# Editing a minibinder against a RimI-like acetylase

The target is a bacterial enzyme resembling RimI, the acetylase of ribosomal protein S18. The binding site is a patch of loops and short helical stretches, with one strand contributing at the edge. Our binder is a helical protein of 93 residues.

Target sequence, which may be one domain of the enzyme: MAVTIRLLGSADAALIATAADVFDHCPQAHLTAEFLQDPRHHLIAAIDDSQLVGFISAVHYVHPDKPAELWINEVGVAPSHQGQGIGRQMLRLVLEHGKKLGCVNAWVLTDRNNPAAMRLYAGAGGVEAEKPAVMFEFGLEGGESITESQP

Starting binder: MSFRGKRRMELFRRAVEEIGPDDYLFAAAFLALRAVNAETEERRRKYLRSALQAALDAGLSEEEAREGLRELVRAFRETDEEAVRRILRRLRR

Backbone model:
Amino acid sequence: MAVTIRLLGSADAALIATAADVFDHCPQAHLTAEFLQDPRHHLIAAIDDSQLVGFISAVHYVHPDKPAELWINEVGVAPSHQGQGIGRQMLRLVLEHGKKLGCVNAWVLTDRNNPAAMRLYAGAGGVEAEKPAVMFEFGLEGGESITESQP
Amino acid sequence: MSFRGKRRMELFRRAVEEIGPDDYLFAAAFLALRAVNAETEERRRKYLRSALQAALDAGLSEEEAREGLRELVRAFRETDEEAVRRILRRLRR
Repeated sequence: MAVTIRLLGSADAALIATAADVFDHCPQAHLTAEFLQDPRHHLIAAIDDSQLVGFISAVHYVHPDKPAELWINEVGVAPSHQGQGIGRQMLRLVLEHGKKLGCVNAWVLTDRNNPAAMRLYAGAGGVEAEKPAVMFEFGLEGGESITESQP
Repeated sequence: MSFRGKRRMELFRRAVEEIGPDDYLFAAAFLALRAVNAETEERRRKYLRSALQAALDAGLSEEEAREGLRELVRAFRETDEEAVRRILRRLRR
């Protein structure tokens, strides 16, 4: 059967549960529902024979003083379906969707040690940032209870 | 997909007519079928883990989900459409 590529909505939650080969962890219903119900979260899926075999997750966000932007968070294609142009098709659709949302640009991070991703983004007209960027991470797990600050 | 795999897929499509694709039970049954049709033990185990999670998300208890999946796997393996329908009607909320 042919692979279908489309934007997912709230009715597609159970389809995400079929994605055994593409998400890092098993999808969970409550997280899926929260994602799909949020108007700023977007999921493009590649679907083959009732199974999700690829996805792009993205978030558009607003500013108080400038136009919206689209962050492309994750791109994944199941190993069985790689090398078939699915990533390119999904990327085109999410960029078109971002434009319809009023976004004036889109951005994505990838590892230089991932040449397939580098080719995908460059092939779609992506331009590497002229100045290198550094990503800082802050751990937010755990920590002291709020009750420890009370006498 | 093998001849037996294709027959199981057709059985699945008929058996789930009363379950909407919005139902996590649909996903659980589909993944159980994929486990039966899997070519490697590694892929089979992966599909079964995902089927279990989908069954839990459909509202089944862990005991109900594990037993229901064992029954579904057997019914798909034996290509027993009546058994699949009966199991799914029982598991549906």

The target's site includes an alanine-rich helical surface (A13, A14, A17 and T18, with A29 nearby), a loop running from A19 to Q28, and a polar stretch formed by D49, S50 and Q51.

Every structure and outcome here is a computed prediction rather than a lab measurement. Each mutant is made from the current lead, the best design so far, and compared with it. Edits always refer to binder residues.

## 1. S50A

With S50A, the predicted complex seems about as tightly bound as before. The binder's S50, on helix 3, only grazes target A20 and C26, and alanine keeps just a faint contact with C26. The serine hydroxyl apparently contributes little. The starting design remains the current lead.

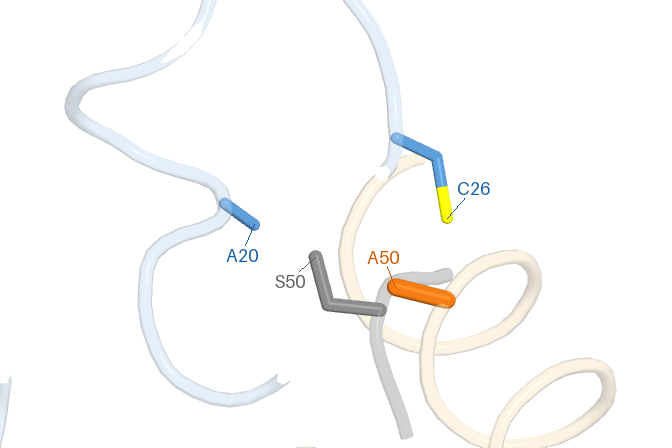
S50A near target A20 and C26, with the old side chain in gray, the new one in orange and target residues in blue. Only one of the repeated predictions is pictured each time, with dashes for its possible hydrogen bonds; the description keeps to bonds found in a majority of the models.

## 2. K46Y

K46Y probably leaves predicted binding about where it was. The lysine, on helix 3, forms a salt bridge with target D21. Tyrosine instead rests against target A20 and D21 and hydrogen-bonds to the backbone of A19 and D21. This looks like an even trade between different kinds of contact, and the lysine stays.

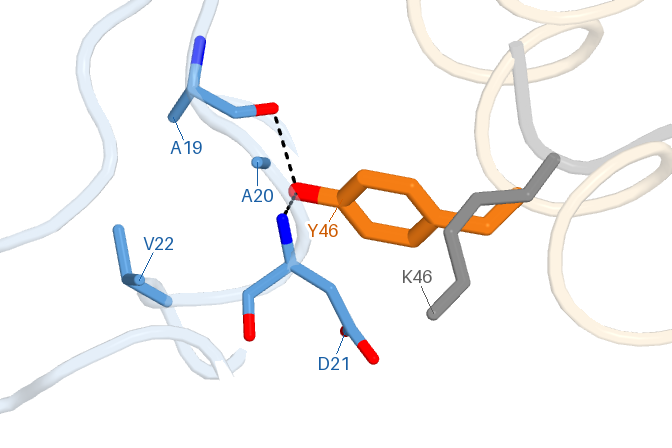
K46Y beside target A19, A20, D21 and V22.

## 3. M9E

M9E seems not to matter for predicted binding. The methionine, on helix 1, just brushes target D49. Glutamate puts a negative charge close to that aspartate, which would normally be unfavorable. Perhaps water screens the repulsion at such a light contact. The edit is not kept.

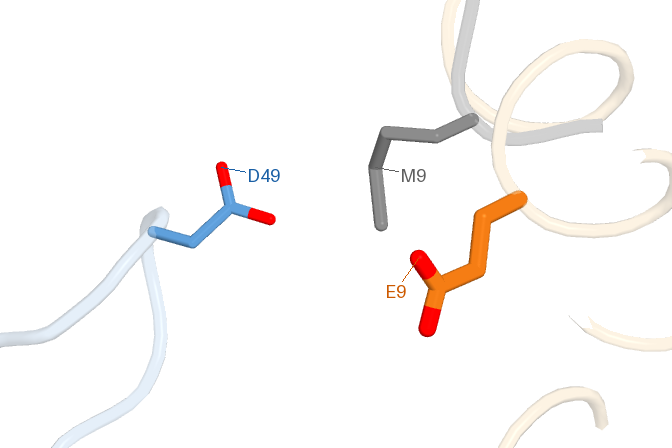
M9E next to target D49.

## 4. S50F

With S50F, the modelled complex seems much more tightly bound. Where serine hardly reached target A20 and C26, phenylalanine lies against A19, A20, F23, H25, C26 and P27. The binder's K46 also gains a hydrogen bond to the backbone of target F23.

The likely explanation is that this target loop forms a hollow that serine and alanine are both too small to fill. A broad, nonpolar ring can span it and shield its surface from water. This mutant becomes the current lead.

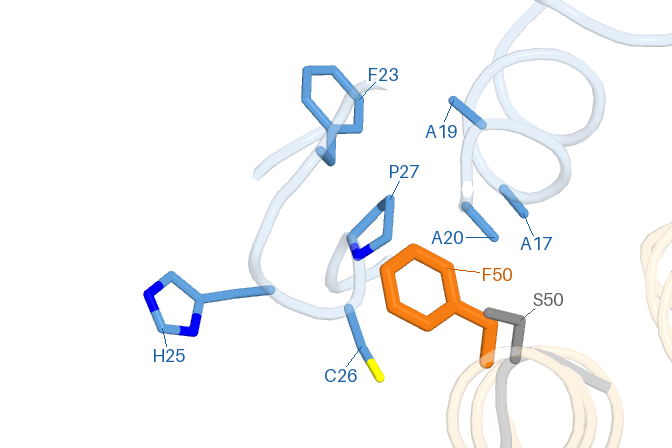
S50F among target A17, A19, A20, F23, H25, C26 and P27.

## 5. R13Y, D23I and R49M

Together, R13Y, D23I and R49M are predicted to leave the binder holding the target far less tightly. In the current lead, R13 on helix 1 forms a salt bridge with target D49. The binder's loop residue D23 lightly touches target A14, and its R49, on helix 3, skims target C26.

The mutant cannot be placed reliably on the target, so there are no new contacts to read. Losing the salt bridge is a plausible cause, but the effects of these edits cannot be separated. None is carried forward.

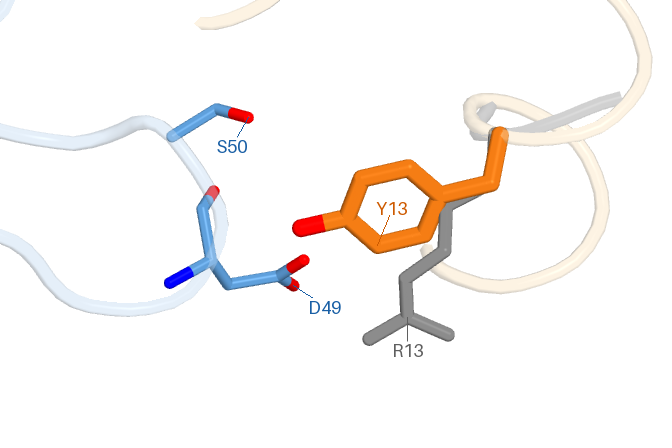
R13Y near target D49 and S50, with the mutant laid onto the earlier design's pose.

## 6. E41R, F50S and Q53N

The combination of E41R, F50S and Q53N seems to hurt predicted binding badly. All sit on helix 3. Beforehand, E41 has no lasting contact with the target, F50 fills the target loop between A19 and P27, and Q53 leans on target C26.

No dependable binding arrangement emerges for the mutant. Given mutant 4, removing the phenylalanine is the obvious suspect, though the other edits may contribute. The current lead is unchanged.

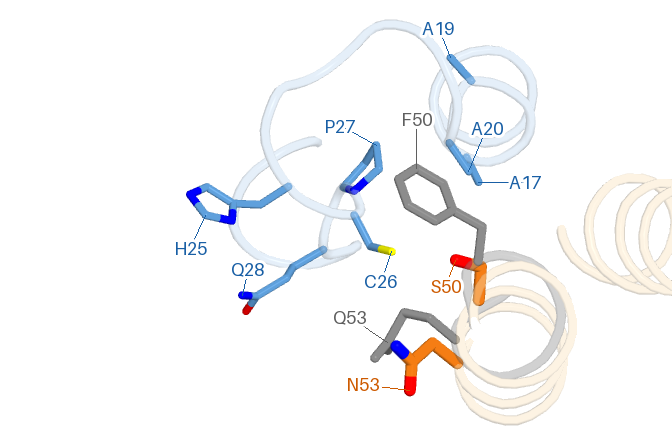
F50S and Q53N with target residues including A20, H25, C26, P27 and Q28.

## 7. F50Y

With F50Y, the predicted complex seems more loosely bound. Tyrosine still sits against target A20, H25, C26 and P27, and it adds hydrogen bonds to the backbone of H25 and C26. However, it gives up phenylalanine's contacts with target A19 and F23. Elsewhere, binder L31 leaves target T18, and binder K46 loses its hydrogen bond to the backbone of target F23.

Accommodating the hydroxyl may shift the ring, and the binder with it, at a cost the new hydrogen bonds do not repay. F50 stays.

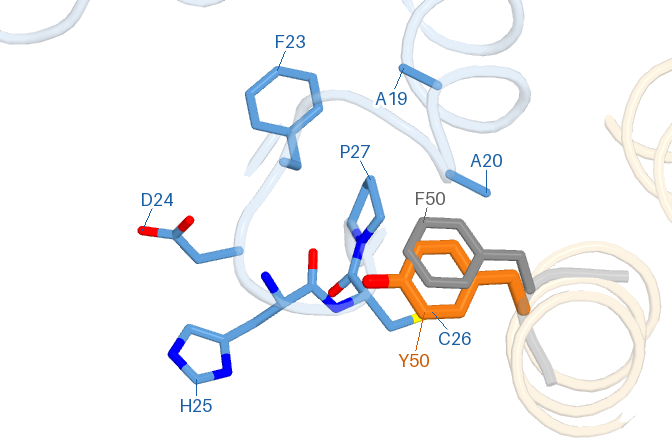
F50Y against target A19, A20 and the stretch from F23 to P27.

## 8. F30L

F30L is predicted to leave the binder gripping the target more tightly. The phenylalanine, on helix 2, contacts target T18 and Q51. Leucine keeps both and also reaches the target's S50.

A smaller, branched side chain may settle between these residues more easily than a rigid ring, while still offering a nonpolar surface. This mutant becomes the current lead, carrying both S50F and F30L.

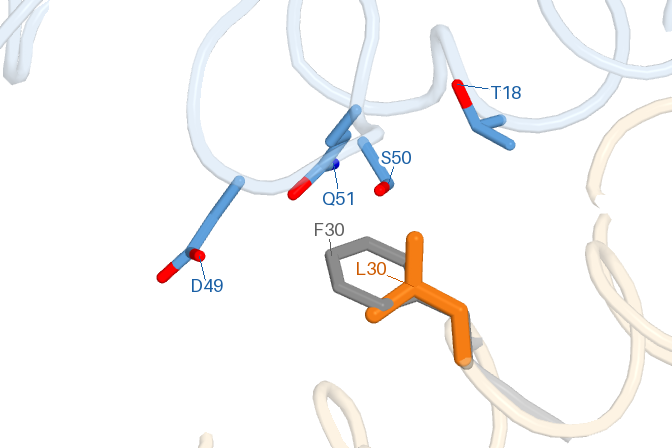
F30L beside target T18, D49, S50 and Q51.

## 9. Y24N

Y24N seems to do great harm to predicted binding. The tyrosine, on helix 2, covers target A13, A14, A17 and A29. With asparagine there, the binder's position on the target becomes uncertain.

Clustered alanines offer a shallow, nonpolar surface that suits an aromatic ring. Asparagine is probably too short and too polar to cover it. The current lead keeps Y24.

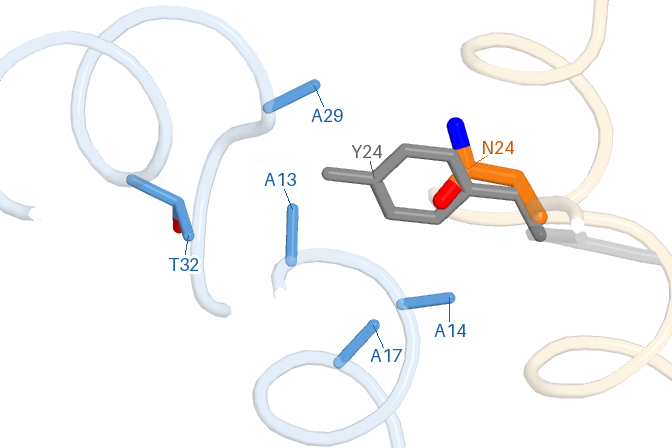
Y24N facing target A13, A14, A17, A29 and T32.

## 10. F50S

With F50S alone, the modelled complex seems much more loosely bound. The ring's broad contact with the target loop shrinks to a light touch on A20 and C26. Binder K46 swaps its hydrogen bond to the backbone of target F23 for a salt bridge with D21, and binder A27 comes to rest on target A17.

Those gains apparently cannot make up for the emptied hollow. This reverses mutant 4 and suggests that F50S could account for much of the loss in mutant 6. The edit is dropped.

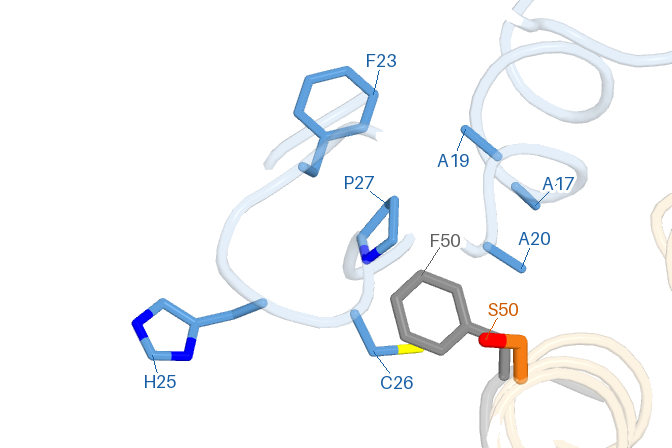
F50S among target A17, A19, A20, F23, H25, C26 and P27.

## 11. F26D

F26D is expected to leave the binder holding on less tightly. The phenylalanine, on helix 2, lies against the target's S50, whereas aspartate finds no steady partner. Binder D23 now presses on target A14, but binder L30 loses its contact with target T18.

The ring may therefore serve both as a contact and as support for the nearby leucine. A short, charged side chain seems to do neither job, and F26 stays.

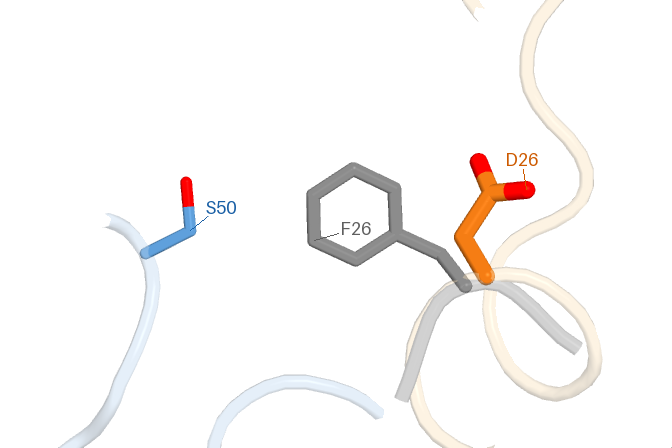
F26D next to target S50.

## 12. D22E, R34K and V36A

The combination of D22E, R34K and V36A seems to help predicted binding. At binder loop position 22, glutamate grazes target A11 and A14 just as aspartate did. On helix 2, lysine at 34 keeps arginine's hydrogen bond to target Q51 but loses its salt bridge with target D21. Position 36, on the same helix, has no persistent target contact before or after.

These contacts do not explain the gain, and no single edit can take the credit. All three pass into the new current lead, alongside S50F and F30L.

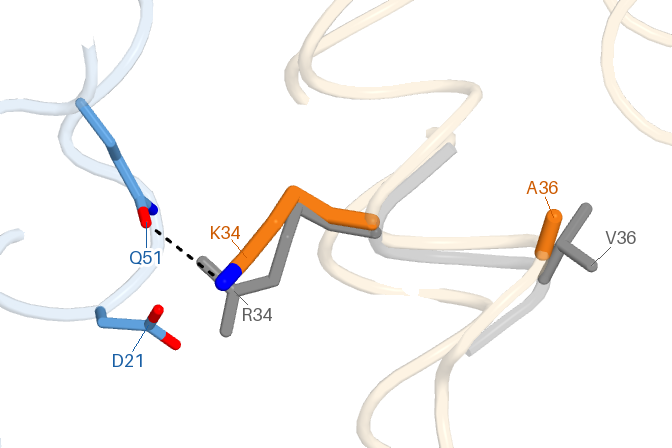
R34K and V36A, shown with target D21 and Q51.

## 13. L30E

With L30E, the predicted complex seems far more loosely bound. Leucine nestles against target T18, S50 and Q51, while glutamate only brushes Q51. Binder M9 also loses its contact with target D49. In return, binder K34 gains a salt bridge with target D21, and binder D57 a hydrogen bond to the backbone of target A29.

Although the target residues around this position are polar, they seem to prefer a nonpolar partner. Burying a carboxylate is costly, and the nearby target D49 may repel it too. L30 stays.

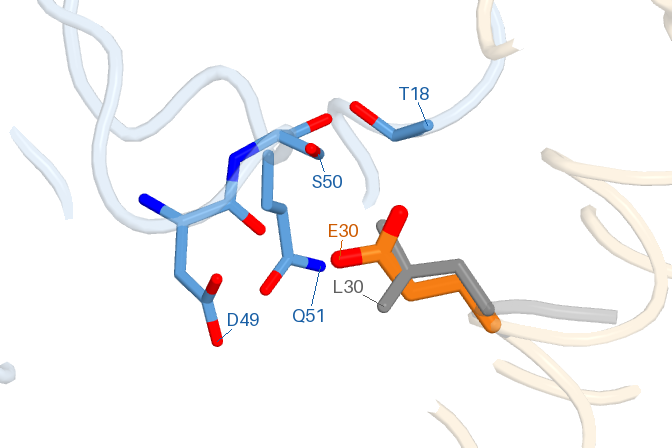
L30E beside target T18, D49, S50 and Q51.

## 14. F50V

F50V is predicted to leave the binder much less tightly attached. Of the target loop residues that phenylalanine covers, valine reaches only A20. Binder K46 loses its hydrogen bonds to the backbone of target A20 and F23, and binder Y47 loses its hydrogen bond to target D21.

New contacts do appear: binder A27 meets target A17, binder K46 pairs with target D21, and binder D57 hydrogen-bonds to the backbone of target A29. Even so, being nonpolar seems insufficient at position 50 without the reach of a ring. The edit is not kept.

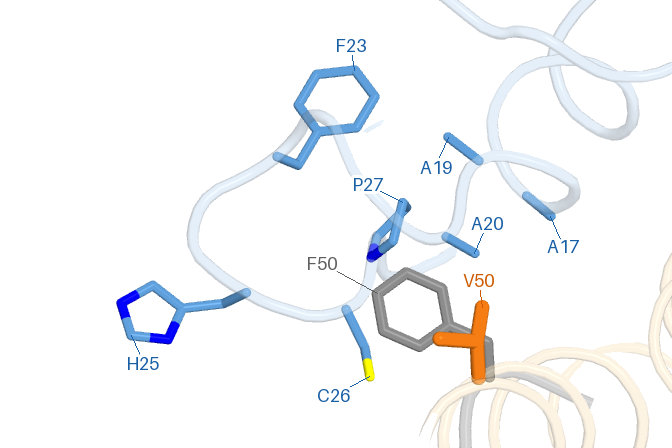
F50V among target A17, A19, A20, F23, H25, C26 and P27.

## 15. R13L, R43N and K46N

Together, R13L, R43N and K46N seem to weaken predicted binding sharply. In the current lead, R13 forms a salt bridge with target D49. On helix 3, R43 forms another with target D21, and K46 hydrogen-bonds to the backbone of target A20 and F23.

The mutant has no trustworthy bound structure. Each edit removes a positive charge facing an acidic site, which plausibly explains the loss, though their individual shares are unknown. The current lead stands.

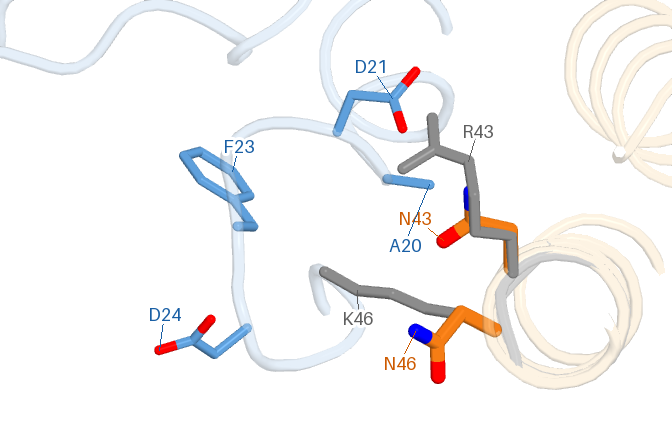
K46N and R43N near target A20, D21, F23 and D24, with the mutant laid onto the earlier design's pose.

## 16. L30D, Y47K and Q53N

With L30D, Y47K and Q53N, the modelled complex seems much more loosely bound. Aspartate at 30 replaces leucine's close fit with glancing contacts to target T18, D49 and Q51. On helix 3, Y47 had rested on target A20 and D21 and hydrogen-bonded to D21, whereas lysine offers only a salt bridge to D21. Asparagine at 53 keeps the contact with target C26 and adds a hydrogen bond to the backbone of P27. Binder K34 also settles against target Q51.

Lost packing seems to outweigh the new polar contacts. L30D resembles the costly L30E, but it is not isolated here. None of these edits is kept.

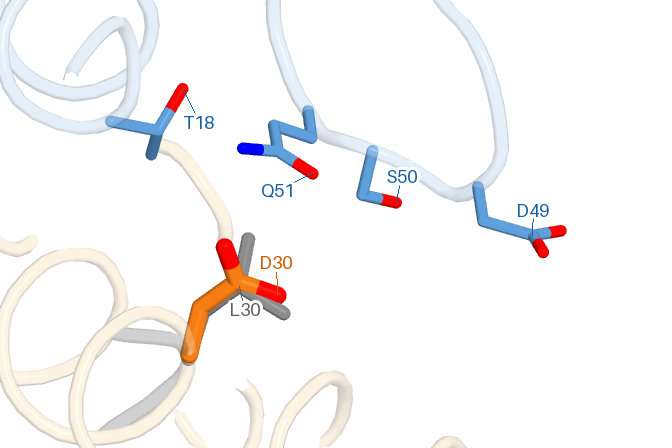
L30D beside target T18, D49, S50 and Q51.

## The best design

The overall best is mutant 12, which carries D22E, F30L, R34K, V36A and S50F. It is predicted to bind far more tightly than the starting design.

Final binder: MSFRGKRRMELFRRAVEEIGPEDYLFAAALLALKAANAETEERRRKYLRFALQAALDAGLSEEEAREGLRELVRAFRETDEEAVRRILRRLRR

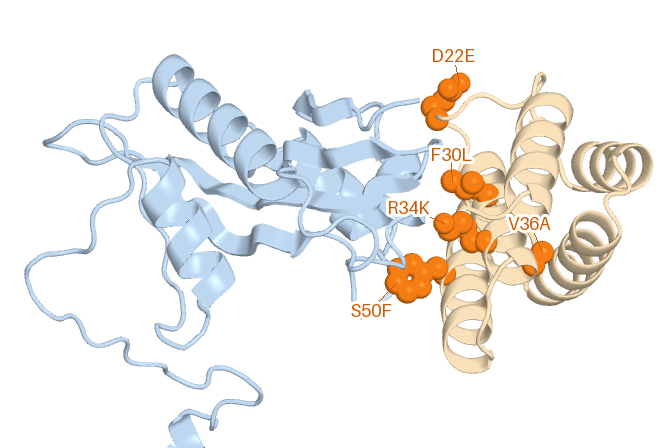
The final complex, with the target in pale blue, the binder in pale orange and side chains that differ from the start as orange spheres.

## What this target wants from a binder

The predictions favor nonpolar side chains shaped to each part of the site. The clearest case is phenylalanine at binder position 50, set into the target loop from A19 to P27. Small residues appear to leave that hollow unfilled, and even tyrosine fares worse. At position 24, they favor tyrosine over the target's alanine patch. At position 30, leucine suits target T18, S50 and Q51 better than phenylalanine does, with the binder's F26 alongside on target S50.

Around this core, the predictions favor keeping positive side chains: binder R13 by target D49, binder R43 by target D21, and binder K46 by the target loop's backbone. That evidence comes from combined edits, and tyrosine did about as well as lysine at 46 in the starting design. Binder Y47 and Q53 also line the target loop, though neither is tested alone, while position 9 tolerates glutamate.

The changes to avoid are shrinking the rings at 24 and 50, putting acidic residues at 26 or 30, and stripping several positive charges at once. In these models, an extra hydrogen bond or salt bridge does not make up for losing a well-fitted nonpolar contact.